# Shaping a nanobody's interface with an HTH cro/C1-type domain-containing protein

The target was an HTH cro/C1-type domain-containing protein, or possibly one domain of it.

Target sequence: MEKLKNVHPGEILLEEFLRPMNISQNGLARAIGVSPRRINEIVLGKRAITADTALRLAKALGTSVQFWMGLQDEYDLREAQGIIASQLDSIQRLAA

Starting nanobody, numbered sequentially along the chain: EVQLVESGGGVVQPGGSLRLSCAASGFSISNSLMYWYRQAAGIERELIASITFAGKTRYVDSVKGRFTISRDNSENTMYLQMNSLRAEDTGLYYCASLNINNTNYTRGNPGYWGQGTLVTVSS

Co-folded model of the target and the binder:
């Protein structure tokens, strides 16, 4: 089945916030009090947006916390579904 | 109250064109990621196109080059221009949105959905 590429929330952070707002990764890291490595790894899709990071991004960028947490949750769900699809097929609903 | 309302569906011959609209109320699409899904009979709903705040578009391969997603923030409306329609494009088309101020998220979904508009491609 044909699927759109799963989009890491770090891509949304880079392409829809940092670049249009002309904010560097180092500038964001300084503004929200985290290491530049954390921001770089998120942007590269190597690190999840945790609740801690989501709170800081929401404050600095004027979003809800749920915006970031929701993007991360959707990414994680789609990644996991792709990895364990055959294992899920063997699981039966438990009796209530 | 948040609403998304699709329109523009109908019956069309193969090779024909349709333009779908998704009118939003209760929030601004200028601050939303916007999506088109389609659902063929007996198949789960599939994401087929998306457009970001900055206008970056993504498409599944089967519609790329034939469908164009666009947004008009002044009319608070998203569009899907569908050209060169094929029988396999038949289905119910839904729009969906994720606004930057969304506090209502559910696993696996954008925050808000329309009711769908039916597209039938048949000779």
């Amino acid at each position: 089945m044909e699927k759109l590429k799963n989009v890491h929330p770090g891509e949304i952070l880079l392409e829809e916030f940092l670049r249009p707002m002309n904010i560097s990764q180092n500038g964001l890291a300084r503004a929200i009090g985290v290491s530049p490595r954390r921001i770089n790894e998120i942007v590269l899709g190597k690190r999840a947006i945790t609740a801690d990071t989501a709170l800081r991004l929401a404050k600095a960028l004027g979003t809800s916390v749920q915006f970031w947490m929701g993007l991360q949750d959707e990414y994680d769900l789609r990644e996991a579904q792709g990895i364990i699809a055959s294992q899920l097929d063997s699981i039966q609903r438990l009796a209530a | 109250e948040v609403q998304l309302v699709e329109s523009g569906g109908g019956v069309v011959q193969p090779g024909g064109s349709l333009r779908l609209s998704c009118a939003a109320s209760g929030f601004s699409i200028s601050n939303s990621l916007m999506y088109w899904y389609r659902q063929a009979a007996g198949i789960e709903r599939e994401l087929i196109a998306s457009i970001t705040f900055a206008g970056k578009t993504r498409y599944v391969d089967s519609v790329k080059g034939r469908f164009t997603i666009s947004r008009d923030n002044s009319e608070n409306t998203m569009y899907l221009q569908m050209n060169s329609l094929r029988a396999e494009d038949t289905g119910l088309y839904y729009c969906a949105s994720l606004n930057i101020n969304n506090t209502n998220y559910t696993r696996g979904n954008p925050g808000y959905w329309g009711q769908g508009t039916l597209v039938t491609v048949s000779s």

All structures and effects on binding described here were computed rather than measured, and may be mistaken.

## CDR3 and the target's G62–F67 stretch

The first trial introduced N101Y into the binder's CDR3 loop, where the asparagine only brushed target residues G62, T63 and S64. The variant was predicted to bind about as well as the starting design, which remained the current lead. The tyrosine grazed the target's G62 and S64, suggesting that there was room for a ring but little for it to grip.

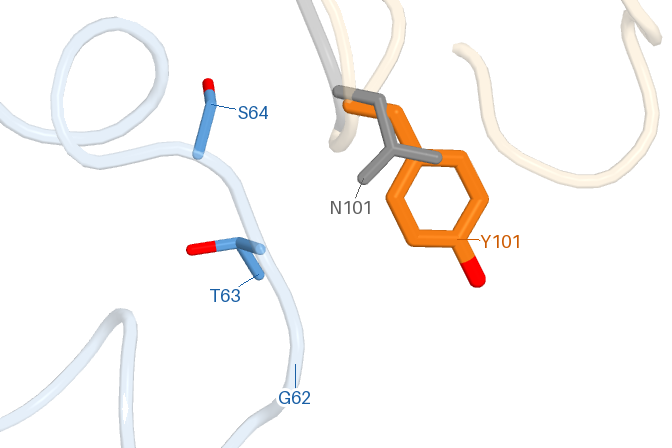
N101Y beside target G62, T63 and S64, with the old side chain in gray, the new one in orange and the target's residues in blue. Each close-up shows one of several predicted models, with close polar atoms joined by dashes; the text follows the consensus of the predictions, so the two can differ.

Next came I100P. This CDR3 isoleucine packed against the target's T63 and F67, while its backbone hydrogen-bonded to target S64. The proline variant was predicted to bind worse than the current lead. It kept the packing and the backbone-to-backbone bond, but lost the other hydrogen bonding to S64, and binder T103 no longer rested on target Q66. Proline has no amide hydrogen and restricts the backbone, either of which could have disturbed the loop's fit.

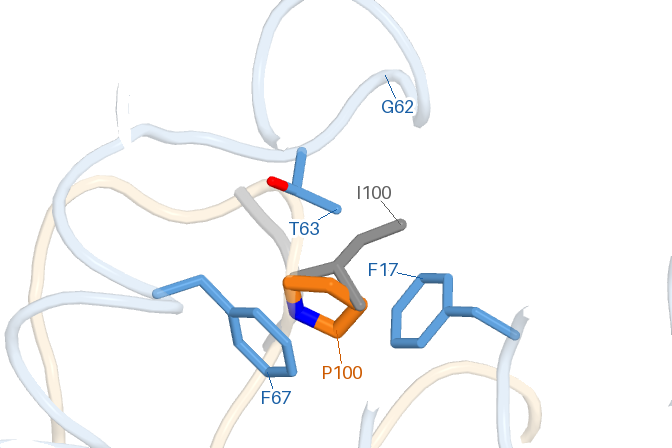
I100P shown with target F17, G62, T63 and F67.

T103L replaced the CDR3 threonine that lay against target Q66. With leucine there, the nanobody was predicted to bind far worse. No reliable bound arrangement emerged, so the new contacts were unknown. A larger, wholly nonpolar side chain may have been hard to accommodate beside the polar glutamine.

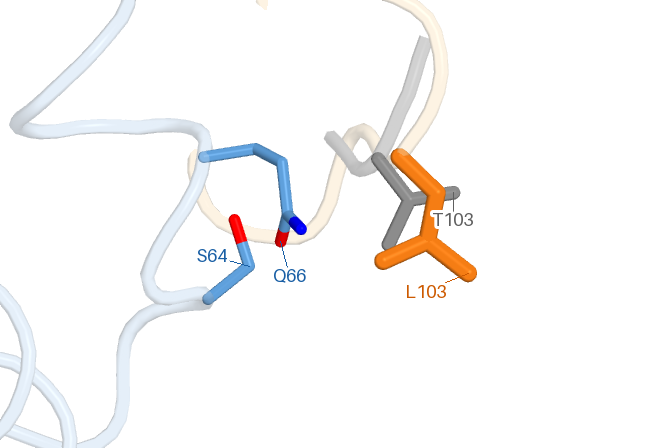
T103L beside target S64 and Q66.

## CDR2 and CDR3 at polar target residues

A54R/I100V/N102P changed both loops. In CDR2, the backbone of A54 hydrogen-bonded to target E16. In CDR3, I100 sat against target T63 and F67, and both I100 and N102 used their backbones to bond to target S64. The combination was predicted to bind far worse than the current lead, and its placement on the target was uncertain. Proline might have disrupted the backbone bond at position 102, but the trial could not separate the three mutations.

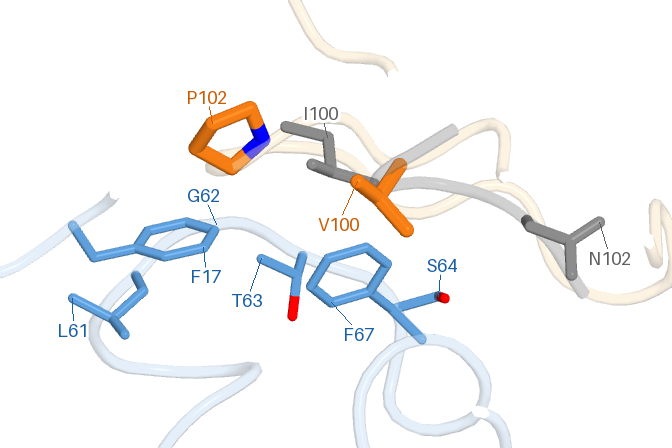
I100V and N102P, with the variant overlaid on the earlier design's pose, near target F17, T63, S64 and F67.

R58L altered a CDR2 arginine that lay against the target's V7 and formed a salt bridge with its E11. This variant was predicted to bind far worse and was set aside. Its bound structure could not be modelled with confidence. Arginine offers both a hydrocarbon stem and a charged tip, and leucine probably lacked the reach and charge that this site needed.

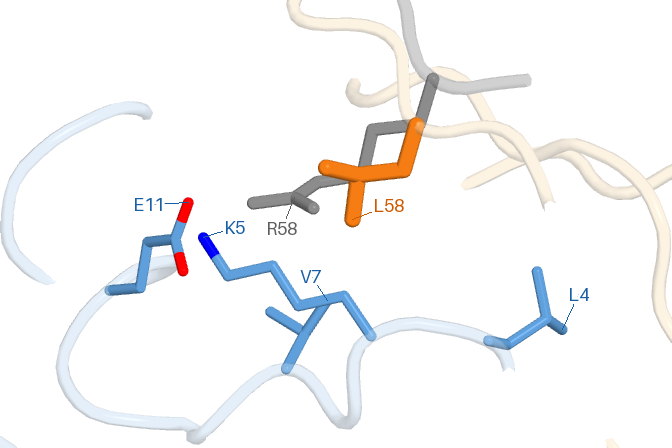
R58L with target L4, K5, V7 and E11.

T103V returned to the CDR3 threonine on target Q66, exchanging its hydroxyl for a methyl group. The result was predicted to bind worse than the current lead. Valine only skimmed target S64 and Q66, and in CDR2, F53 lost its backbone bond to target E16 and its packing on target F67. Because valine and threonine are similar in size, the hydroxyl may have helped seat this version of the loop.

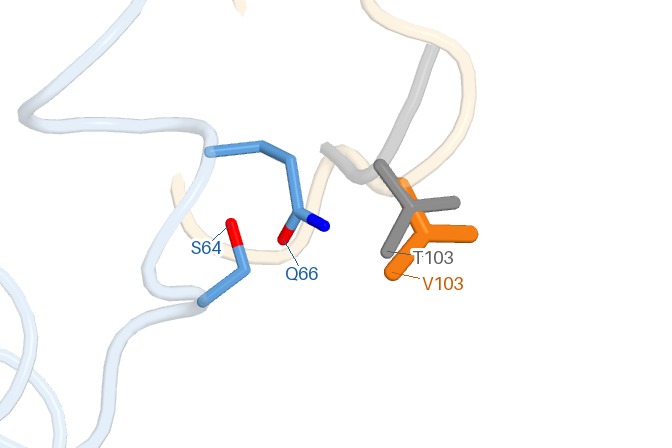
T103V next to target S64 and Q66.

## The target's F17 and F67 patch

I100Q/N101L/N109R changed three CDR3 residues. I100 engaged target T63, S64 and F67, whereas N101 made only glancing contact with target G62 through S64, as did N109 with target E74. Together, the mutations gave a design predicted to bind far worse. Q100 kept the backbone-to-backbone bond with S64 and packed on the target's F17 and F67, but lost the T63 packing and the other bonding to S64. Binder L101 and R109 stayed peripheral. Placing a polar amide against aromatic rings was a plausible cost, although it was not tested alone.

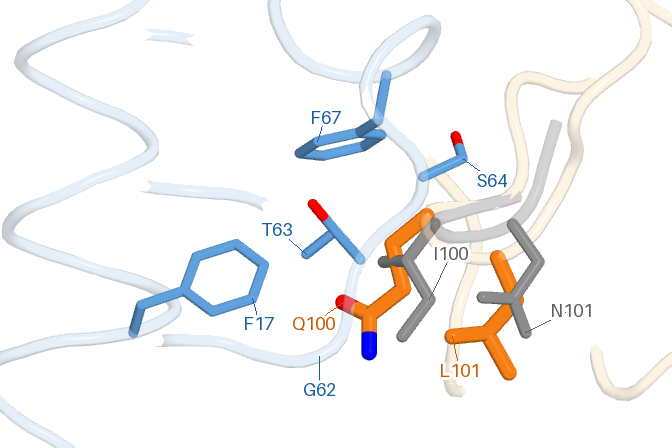
I100Q and N101L among target F17, G62, T63, S64 and F67.

F53M replaced a CDR2 phenylalanine that packed against target E16, F17 and F67 and bonded to E16 through its backbone. The methionine variant was predicted to bind better and became the current lead. M53 preserved the backbone bond and the packing on E16 and F17, but no longer packed on F67. The contacts alone did not explain the gain; perhaps a flexible hydrophobic chain fitted more comfortably than a rigid ring.

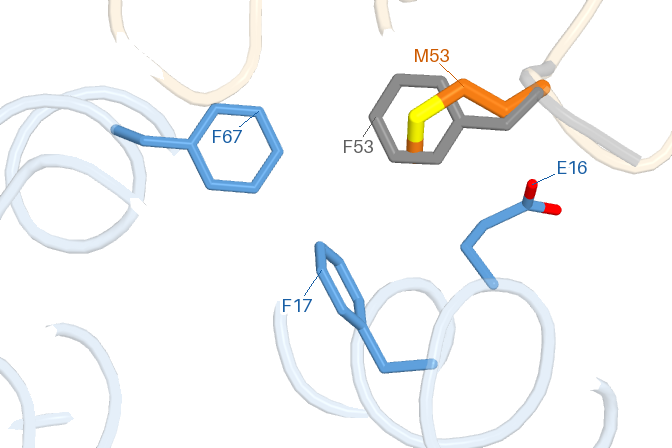
F53M beside target E16, F17 and F67.

On that background, L98N/T103V/Y105E altered the CDR3 residues along a target helix. L98 had rested on the target's F67 and L71, T103 on its Q66, and Y105 on its G70. Predicted binding was essentially unchanged, and the mutations were not kept. N98 still packed on F67, V103 and E105 made only light contact, and binder L33 gained packing on target I12. Since T103V alone had been unfavorable, its cost was apparently offset or depended on the surrounding sequence.

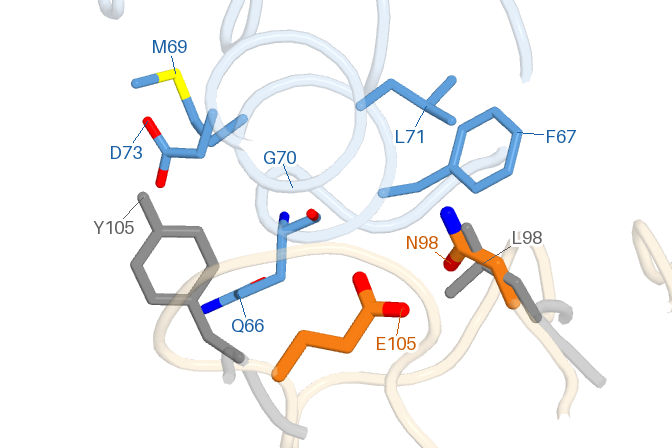
Y105E and L98N with target Q66, F67, M69, G70, L71 and D73.

## The target's V7 and E11

R58I removed the CDR2 arginine that touched target V7 and paired with target E11, and that in the current lead also lay near the positive charge of target K5. The nanobody was predicted to bind far worse. Isoleucine made only faint contact with target L4, K5 and V7. Binder K56 now lay near K5, and binder V60 lost its packing on target K3. Taken with R58L, this suggested that arginine's salt bridge and reach outweighed any repulsion from the nearby lysine.

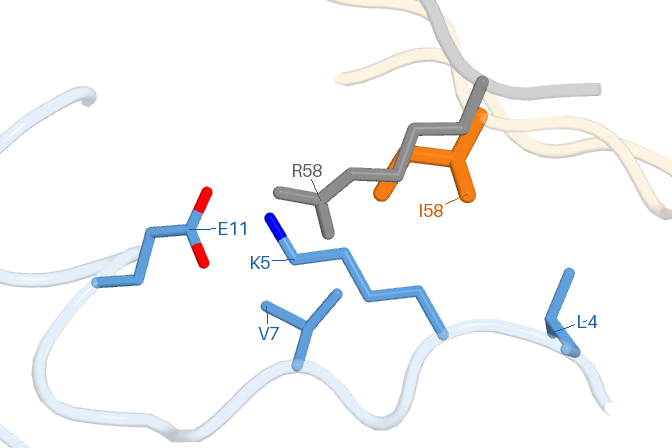
R58I near target L4, K5, V7 and E11.

## Backbone bonds to the target's E16 and S64

A54R/I100A/N101S involved the binder alanine bonded to target E16, the isoleucine on target T63 and F67, and the lightly engaged asparagine beside it. This set was predicted to bind worse than the current lead. R54 kept its backbone bond and added packing on target E16 and P20, while binder L33 reached target I12. A100 retained F67 and the backbone-to-backbone bond with target S64, but lost T63 and the other bonding to S64; S101 remained marginal. Shrinking the isoleucine may have cost more than the new packing returned, though no mutation was isolated.

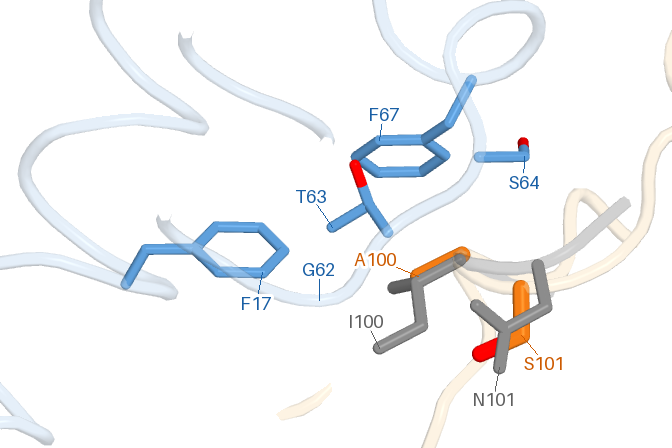
I100A and N101S with target F17, G62, T63, S64 and F67.

N102L changed a CDR3 asparagine whose backbone hydrogen-bonded to target S64. The leucine version was predicted to bind worse. That bond survived, so the contacts offered no clear explanation. Asparagine may have better suited the local turn or its exposure to water.

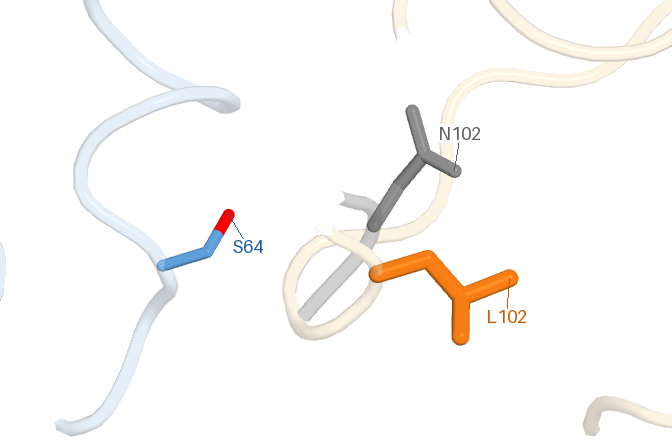
N102L beside target S64.

A54V enlarged the CDR2 alanine, which had engaged target E16 through a backbone hydrogen bond. Predicted to bind better, this variant became the current lead, now carrying F53M/A54V. Valine maintained the bond and added packing against target E16 and P20, probably filling space that alanine had left open. Arginine had reached the same residues earlier, but the accompanying mutations obscured its effect.

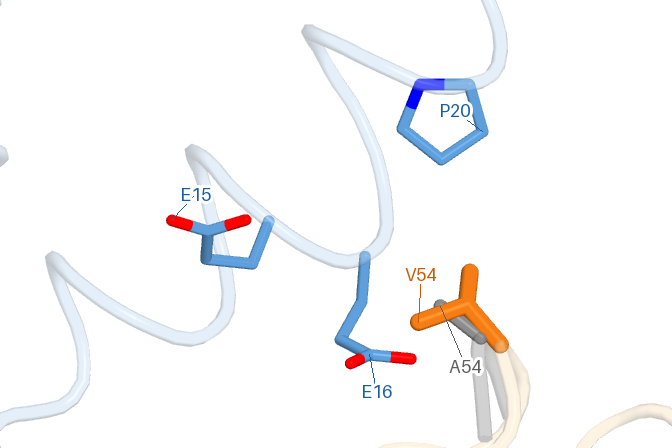
A54V with target E15, E16 and P20.

## CDR3 along the target's Q66–L77 helix

N99S/N101Y/R107P altered three positions in CDR3. N99 had grazed target F67 and R107 target L77, while N101 in the current lead hydrogen-bonded to the backbone of target G62. The variant was predicted to bind better, and all three mutations were carried forward. The new contacts were light: S99 with target F67, Y101 with target G62 and S64, and P107 with target D73, E74 and L77. The G62 bond disappeared, as did the packing of binder L98 on target L71 and binder T103 on target Q66.

These contacts did not account for the improvement. Proline might have stiffened the loop in a useful shape, but no single mutation could be credited, and N101Y alone had made little difference in the starting design.

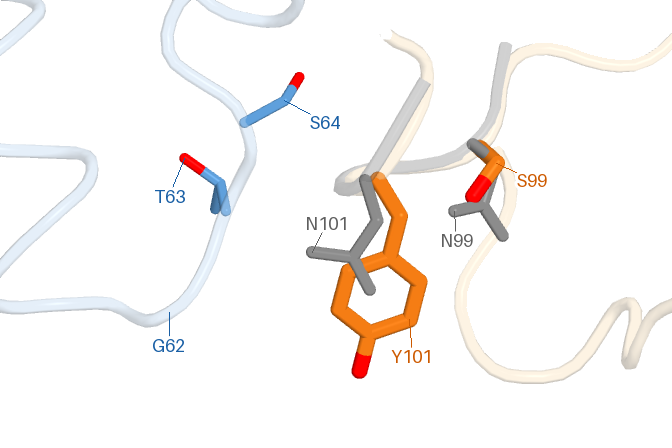
N101Y and N99S near target G62, T63 and S64.

## Either side of the target's aromatic patch

M53N put a short polar side chain in place of the CDR2 methionine, which packed on target E16 and F17 and bonded to E16 through its backbone. The design was predicted to bind far worse than the current lead, with no dependable placement on the target. Both phenylalanine and methionine had been accommodated here, so the position probably needed a substantial nonpolar surface against F17.

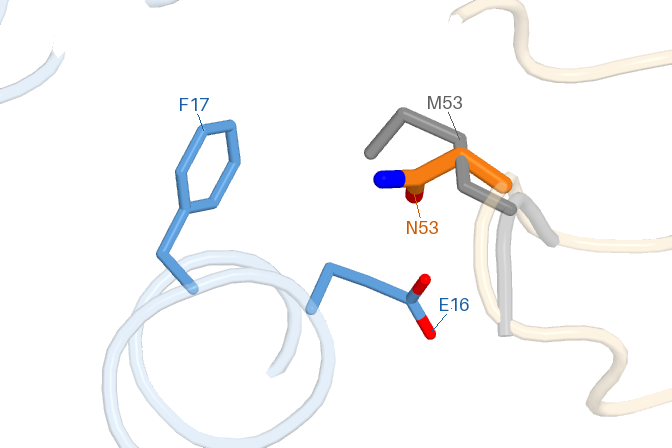
M53N, with the variant superimposed on the earlier design's pose, beside target E16 and F17.

L98Y replaced the CDR3 leucine resting on target F67. It was predicted to bind about as well as the current lead and was not adopted. Tyrosine packed on the target's F67 and L71 and hydrogen-bonded to the backbone of its Q66 and F67, while binder P107 gained packing on target D73. The cost of fitting a ring and stripping water from its hydroxyl may have cancelled the added interactions.

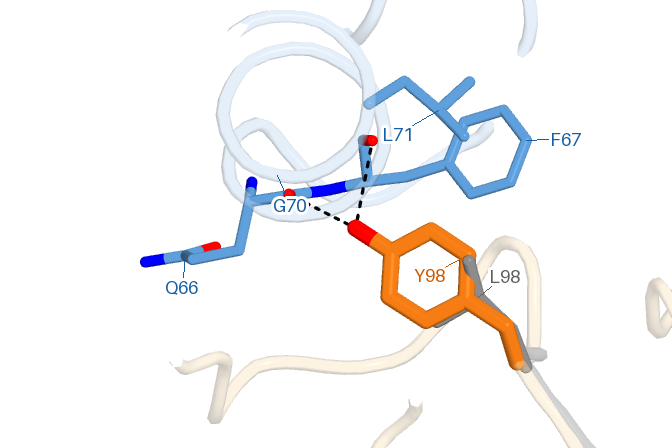
L98Y with target Q66, F67, G70 and L71.

## The whole interface

The best design overall carried F53M/A54V/N99S/N101Y/R107P. It was predicted to bind far better than the starting nanobody, and its interface was modelled with confidence.

Final sequence: EVQLVESGGGVVQPGGSLRLSCAASGFSISNSLMYWYRQAAGIERELIASITMVGKTRYVDSVKGRFTISRDNSENTMYLQMNSLRAEDTGLYYCASLSIYNTNYTPGNPGYWGQGTLVTVSS

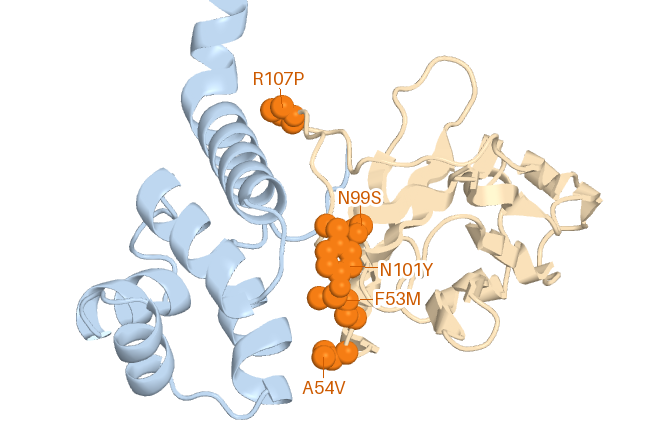
The final complex, with the target in pale blue, the binder in pale orange and the side chains that differ from the start as orange spheres.

In CDR2, the predictions favored a flexible hydrophobic methionine at 53 against target E16 and F17, and a compact valine at 54 reaching target P20, both with backbones bonded to E16. They also favored a long, positive arginine at 58 for target V7 and E11. Other modelled supports were never varied: binder T52 bonded to target E16, binder K56 paired with target E11 and E15, binder L33 lay on target F67, and framework residues 46, 47 and 60–62 met the target's N-terminus.

In CDR3, the predictions favored isoleucine at 100 against target T63 and F67, asparagine at 102, and backbone bonds from both to target S64. A small polar threonine was the safest choice at 103, and S99, Y101 and P107 were favored as a group. Positions 98 and 101 tolerated varied side chains, and extra contacts at 98 brought no clear predicted gain. The changes to avoid were a short polar residue at 53, aliphatic replacements at 58, proline at 100 and leucine at 102 or 103. Smaller or polar residues at 100 also looked unfavorable, although that evidence came only from combined mutations.